# Mutating a minibinder against a DUF732 protein

The binder covered a mostly helical surface of an Actinomycetes DUF732 domain-containing protein, where aromatic and aliphatic side chains lay among charged and polar ones.

Target sequence: MKNRCGAAASAVLTVMSIGWATPAHADVDTDFANTLHGFGIYGQRDYNAWLAKIACRRLSTGVDADASQSAVFLSRNLARTMNTGQVWQFLGTAVSLYCPQHTAALAEMSGDRR

Starting binder, 64 residues: SLVKRILESKKFKKMAEENKDDPAMQKFVKFLDKLDNGEEMDEGSEDYSVLKDMAIQFAEDYLQ

Modelled complex:
Amino acid sequence: MKNRCGAAASAVLTVMSIGWATPAHADVDTDFANTLHGFGIYGQRDYNAWLAKIACRRLSTGVDADASQSAVFLSRNLARTMNTGQVWQFLGTAVSLYCPQHTAALAEMSGDRR
Amino acid sequence: SLVKRILESKKFKKMAEENKDDPAMQKFVKFLDKLDNGEEMDEGSEDYSVLKDMAIQFAEDYLQ
Repeated sequence: MKNRCGAAASAVLTVMSIGWATPAHADVDTDFANTLHGFGIYGQRDYNAWLAKIACRRLSTGVDADASQSAVFLSRNLARTMNTGQVWQFLGTAVSLYCPQHTAALAEMSGDRR
Repeated sequence: SLVKRILESKKFKKMAEENKDDPAMQKFVKFLDKLDNGEEMDEGSEDYSVLKDMAIQFAEDYLQ
């Protein structure tokens, strides 16, 4: 643990070198899988993580112009076993864990009901 | 090429086998095979855009 950004000089000298590591938190793909499982969405951890990052990439590059287009794409091409609600649960969780900068776009799309 | 690197990787072979019944994986495998064989594809289609993003993301996640 030698990567002390040289910043041990913060004003909190009494707590140096303790407790800032979150060693289990680095496994976001497992967190994603566990959350999906709670929605009844099953499948291979790495496969679902890969699909989630594809959705994030498409939103970030603008290939999917909004979350509604991303959800349609998922439902027609990537999510053969998920119903419409589960597709939105998948997408919302994926954005939350892998591309949280797009969370506001999801809130805007929830108003596009029919 | 990127396509050959994906096709030859242990990760892809495992993932393709584990998800062989998934239509998205089936399309992805066919896409990679067509590119590897030099087959002409409609690069303006939505399917091509999706499958290209899948390949790029796979390389970023699993090939280094």

All structures and binding changes described here were computed, not observed. Each variant added one mutation to the current lead, the best design at that point.

## Q57Y

Binder Gln57, in helix 4, lay against target Trp50, Lys53 and Ile54. For binding, Q57Y was predicted to be detrimental. Tyrosine touched target Ile54 and Arg57 but left Trp50 and Lys53, suggesting that the ring fitted less well than the flexible glutamine.

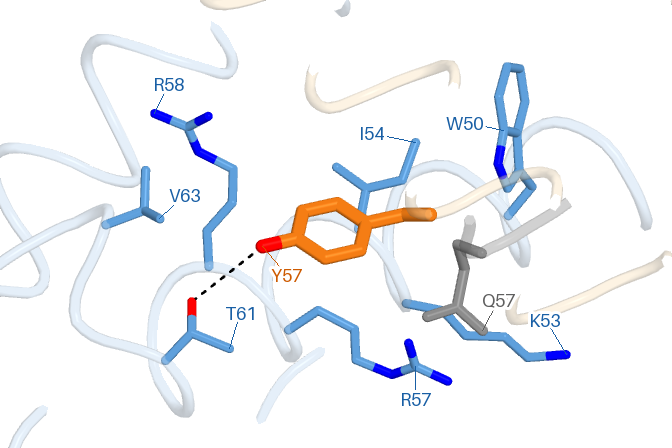
Q57Y (old side chain gray, new orange) near target Trp50, Lys53, Ile54 and Arg57 (blue). Each close-up shows one of several predicted models, with close polar atoms joined by dashes; the text counts only contacts that most of the models share.

## M15F

Binder Met15, in helix 2, contacted target Asp46, Tyr47 and Trp50. The M15F variant was predicted to bind better and became the current lead. Phenylalanine kept those partners, probably suiting the aromatic ones better, while binder Pro23 and Ala24 gained contact with target Asn77.

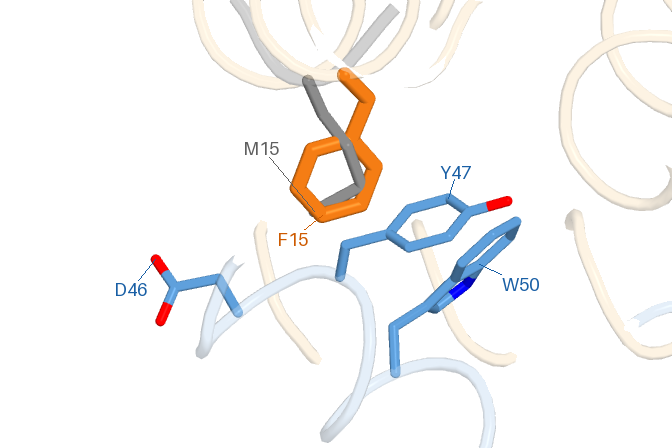
M15F with target Asp46, Tyr47 and Trp50.

## P23K

Binder Pro23, at the start of helix 3, rested on target Asn77 and Arg80. With P23K in place, the binder was expected to bind worse. Lysine found no lasting partner, and nearby hydrogen bonds to the target disappeared, perhaps because proline had held this segment in shape.

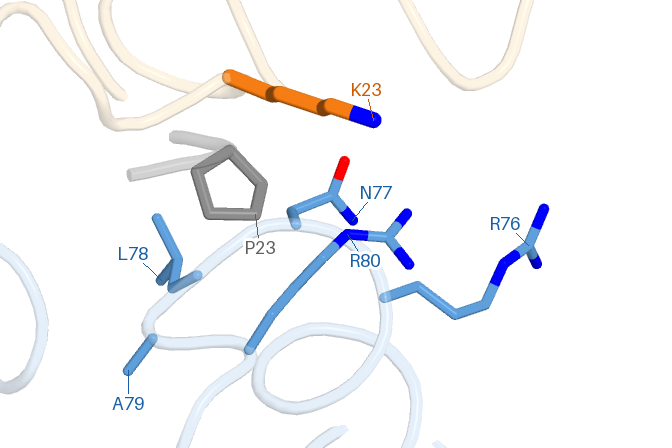
P23K with target Asn77, Leu78 and Arg80.

## A24G

Binder Ala24, in helix 3, touched target Asn77, and their backbones shared a hydrogen bond. The predicted effect of A24G on binding was strongly positive, making M15F/A24G the current lead. Glycine kept that bond and added one from its backbone to target Tyr47, possibly because losing the methyl group allowed a closer approach. Binder Glu46 and Ser49 also engaged target Arg58, although some contacts elsewhere were lost.

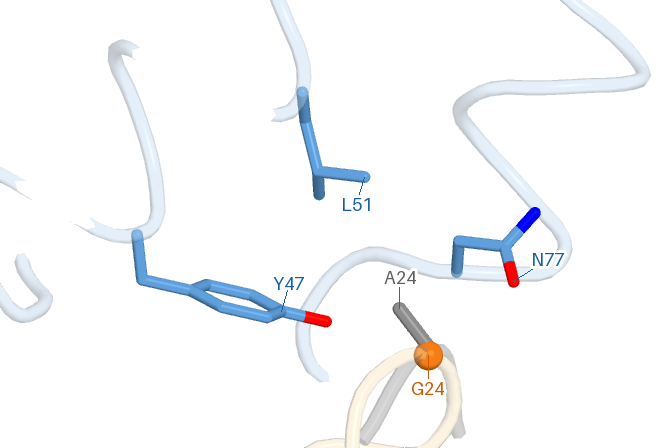
A24G with target Tyr47, Leu51 and Asn77.

## D61Y

Binder Asp61, in helix 4, formed a salt bridge with target Lys53. The prediction classed D61Y as strongly affinity-reducing. The variant could not be placed reliably on the target, so its contacts were unknown, but loss of the charge pair was a plausible cause.

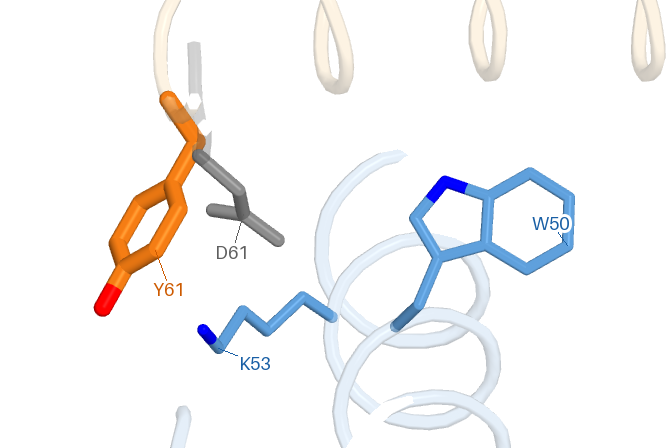
D61Y, overlaid on the earlier design's pose, with target Trp50 and Lys53.

## D21N

Binder Asp21, in the loop before helix 3, only grazed target Arg80. For binding, D21N was predicted to be roughly neutral, and it was not kept. Asparagine was similarly peripheral, suggesting that the charge mattered little, although binder Pro23 and Met25 lost some packing.

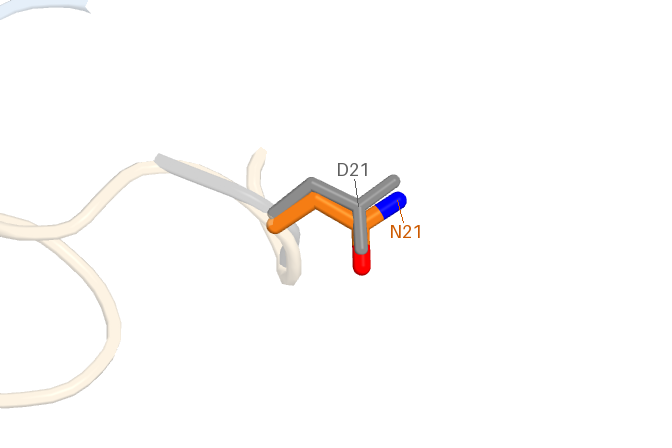
D21N, with no target residue near enough to draw.

## P23A

In the current lead, binder Pro23 nestled against target Asn77, Leu78 and Arg80. The P23A variant was predicted to bind far worse. Alanine made no persistent contact, and binder Gly24 and Met25 lost their backbone hydrogen bonds to the target. As with lysine, the likely problem was the absence of proline's rigid ring.

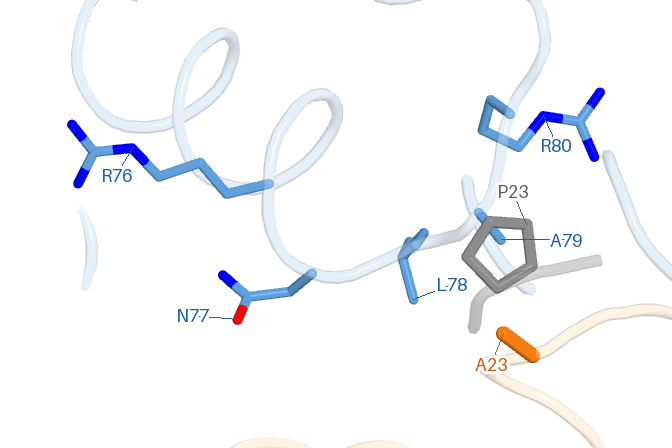
P23A with target Asn77, Leu78 and Arg80.

## E60R

Binder Glu60, in helix 4, paired with the positive charge of target Arg57. With E60R in place, modelled binding was much weaker. The new arginine sat near that same target residue, presumably turning attraction into repulsion.

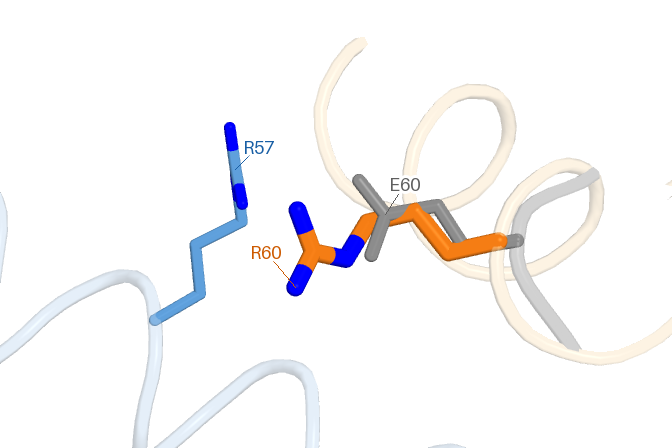
E60R with target Arg57.

## V50L

Binder Val50, in helix 4, leaned on target Phe73. The computed effect of V50L on binding was strongly negative. Leucine still reached the ring, but binder Glu46 and Ser49 lost their bonds to target Arg58. The longer side chain may have nudged the helix out of position.

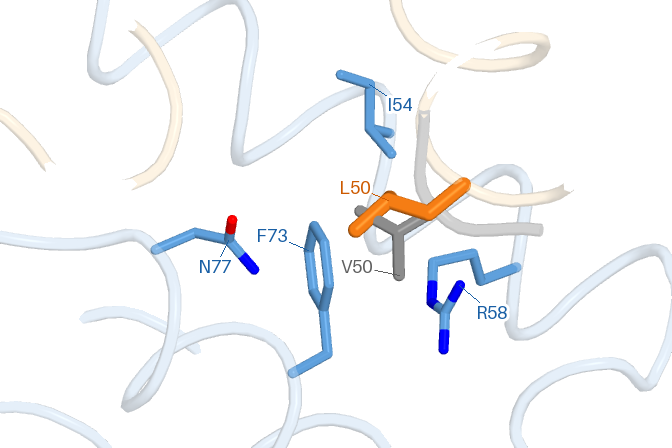
V50L with target Ile54, Arg58, Phe73 and Asn77.

## K11T

Binder Lys11, in helix 2, made a salt bridge to target Asp46. K11T was predicted to reduce affinity sharply. Threonine, short and uncharged, held no stable contact, and binder Pro23 and Met25 also lost interactions. The bridge probably helped to seat the binder.

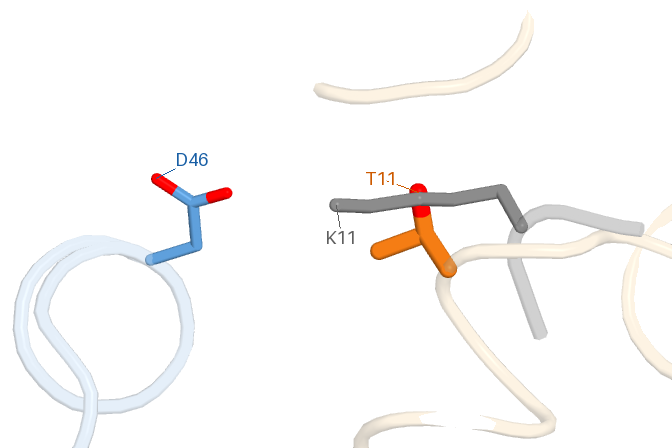
K11T with target Asp46.

## V50K

Binder Val50, the neighbor of target Phe73, was next changed to lysine. For binding, V50K was predicted to be highly detrimental. No dependable bound arrangement emerged, so contacts could not explain the result. A long, positive side chain may have been ill suited to a nonpolar spot near target Arg58.

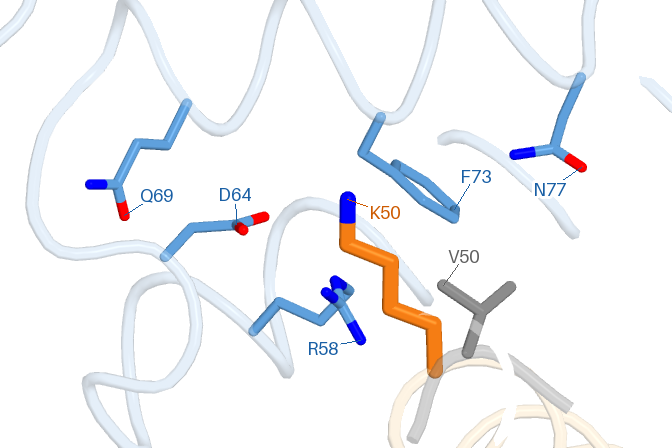
V50K, overlaid on the earlier design's pose, with target Arg58, Asp64 and Phe73.

## F28L

Binder Phe28, in helix 3, lay against target Trp50. The F28L variant bound far worse in the prediction. Leucine retained the contact, but hydrogen bonds from binder Met25 to target Tyr47 and from binder Ser49 to target Arg58 disappeared. The broad aromatic ring may have supported the surrounding interface better.

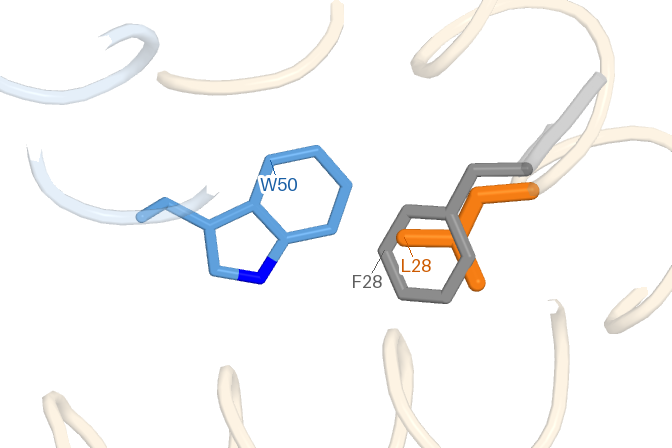
F28L with target Trp50.

## D22I

Binder Asp22, in the loop just before helix 3, touched target Tyr47. With D22I in place, the binder was expected to bind much more weakly. Isoleucine touched both target Tyr47 and Leu78, but binder Pro23 lost packing and binder Gly24 lost its bond to the tyrosine. The branched side chain possibly displaced its neighbors.

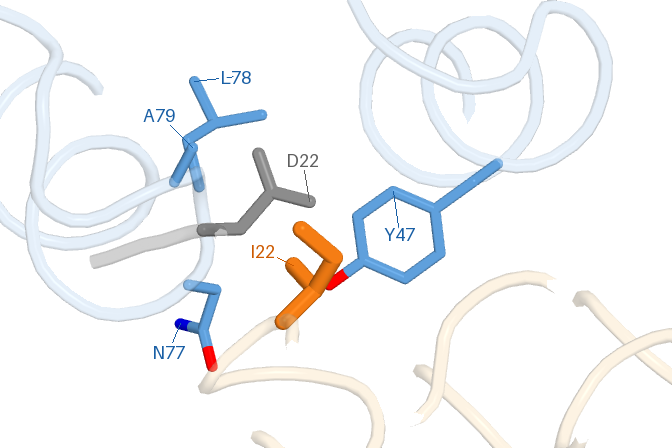
D22I with target Tyr47, Asn77 and Leu78.

## D53Q

Binder Asp53, in helix 4, contacted target Arg57 and formed a salt bridge with target Arg58. The predicted effect of D53Q on binding was strongly negative. Glutamine merely brushed the first arginine, and binder Ser49 lost its bond to the second, suggesting that this basic patch needed a negative partner.

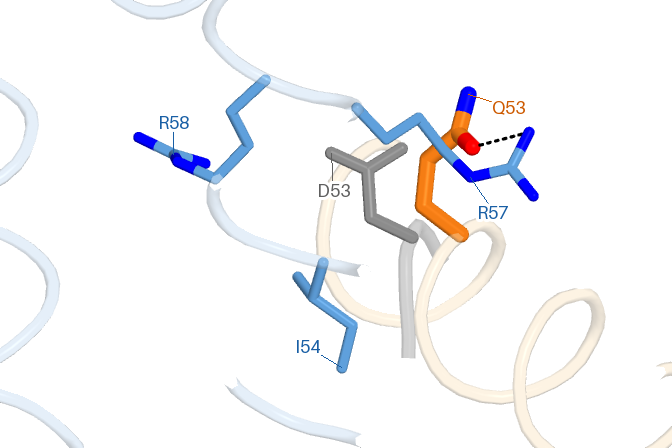
D53Q with target Ile54, Arg57 and Arg58.

## F15Q

Binder Phe15, introduced earlier, sat against target Asp46, Tyr47 and Trp50. The calculation classed F15Q as strongly affinity-reducing. Glutamine scarcely reached these residues, and contacts at the start of binder helix 3 were lost. Together with M15F, this suggested a preference for a large, nonpolar ring.

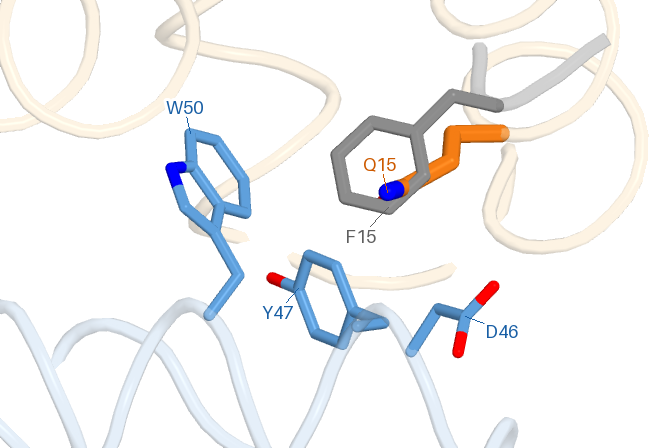
F15Q with target Asp46, Tyr47 and Trp50.

## N19F

Binder Asn19, in helix 2, contacted target Gln44 and Tyr47. For binding, N19F was predicted to be severely detrimental. The binder adopted a different pose, with phenylalanine against target Lys53 and Arg57, perhaps because the original site could not accommodate the ring.

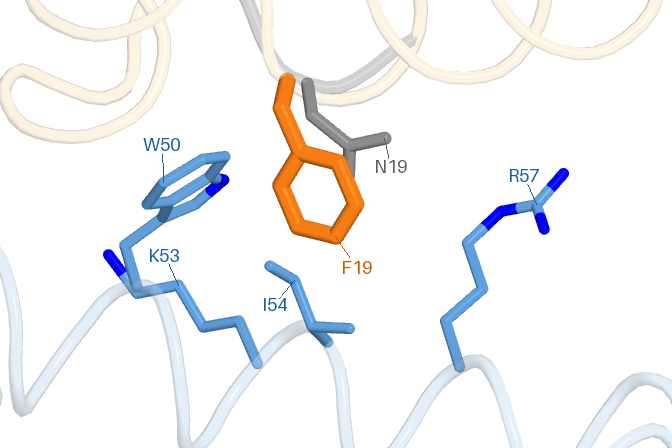
N19F, with the old binder overlaid on the new pose, near target Trp50, Lys53, Ile54 and Arg57.

## The resulting design

The best design was M15F/A24G, predicted to bind far better than the starting binder through a confidently modelled interface.

Final sequence: SLVKRILESKKFKKFAEENKDDPGMQKFVKFLDKLDNGEEMDEGSEDYSVLKDMAIQFAEDYLQ

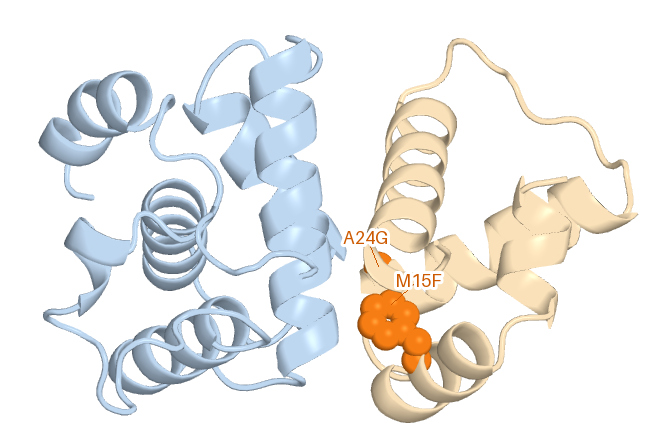
The final complex, with the target pale blue, the binder pale orange and the M15F/A24G sites as orange spheres.

Around target Tyr47 and Trp50, the predictions favored aromatic rings at binder positions 15 and 28, with the small, polar binder residues Asn19 and Asp22 nearby. At the start of helix 3 they favored proline at 23 and glycine at 24, where the binder's backbone hydrogen-bonded to target Tyr47 and Asn77. Along helix 4, they preferred a compact valine at 50 and glutamine at 57. Binder Met54 also contacted target Trp50 and Ile54 but was never varied.

The predictions also favored complementary charges: binder Lys11, Asp53, Glu60 and Asp61 opposite target Asp46, Arg58, Arg57 and Lys53, respectively. The changes to avoid were neutralizing or reversing these charges, replacing the proline or either phenylalanine, and adding bulk at binder positions 19, 22, 50 or 57.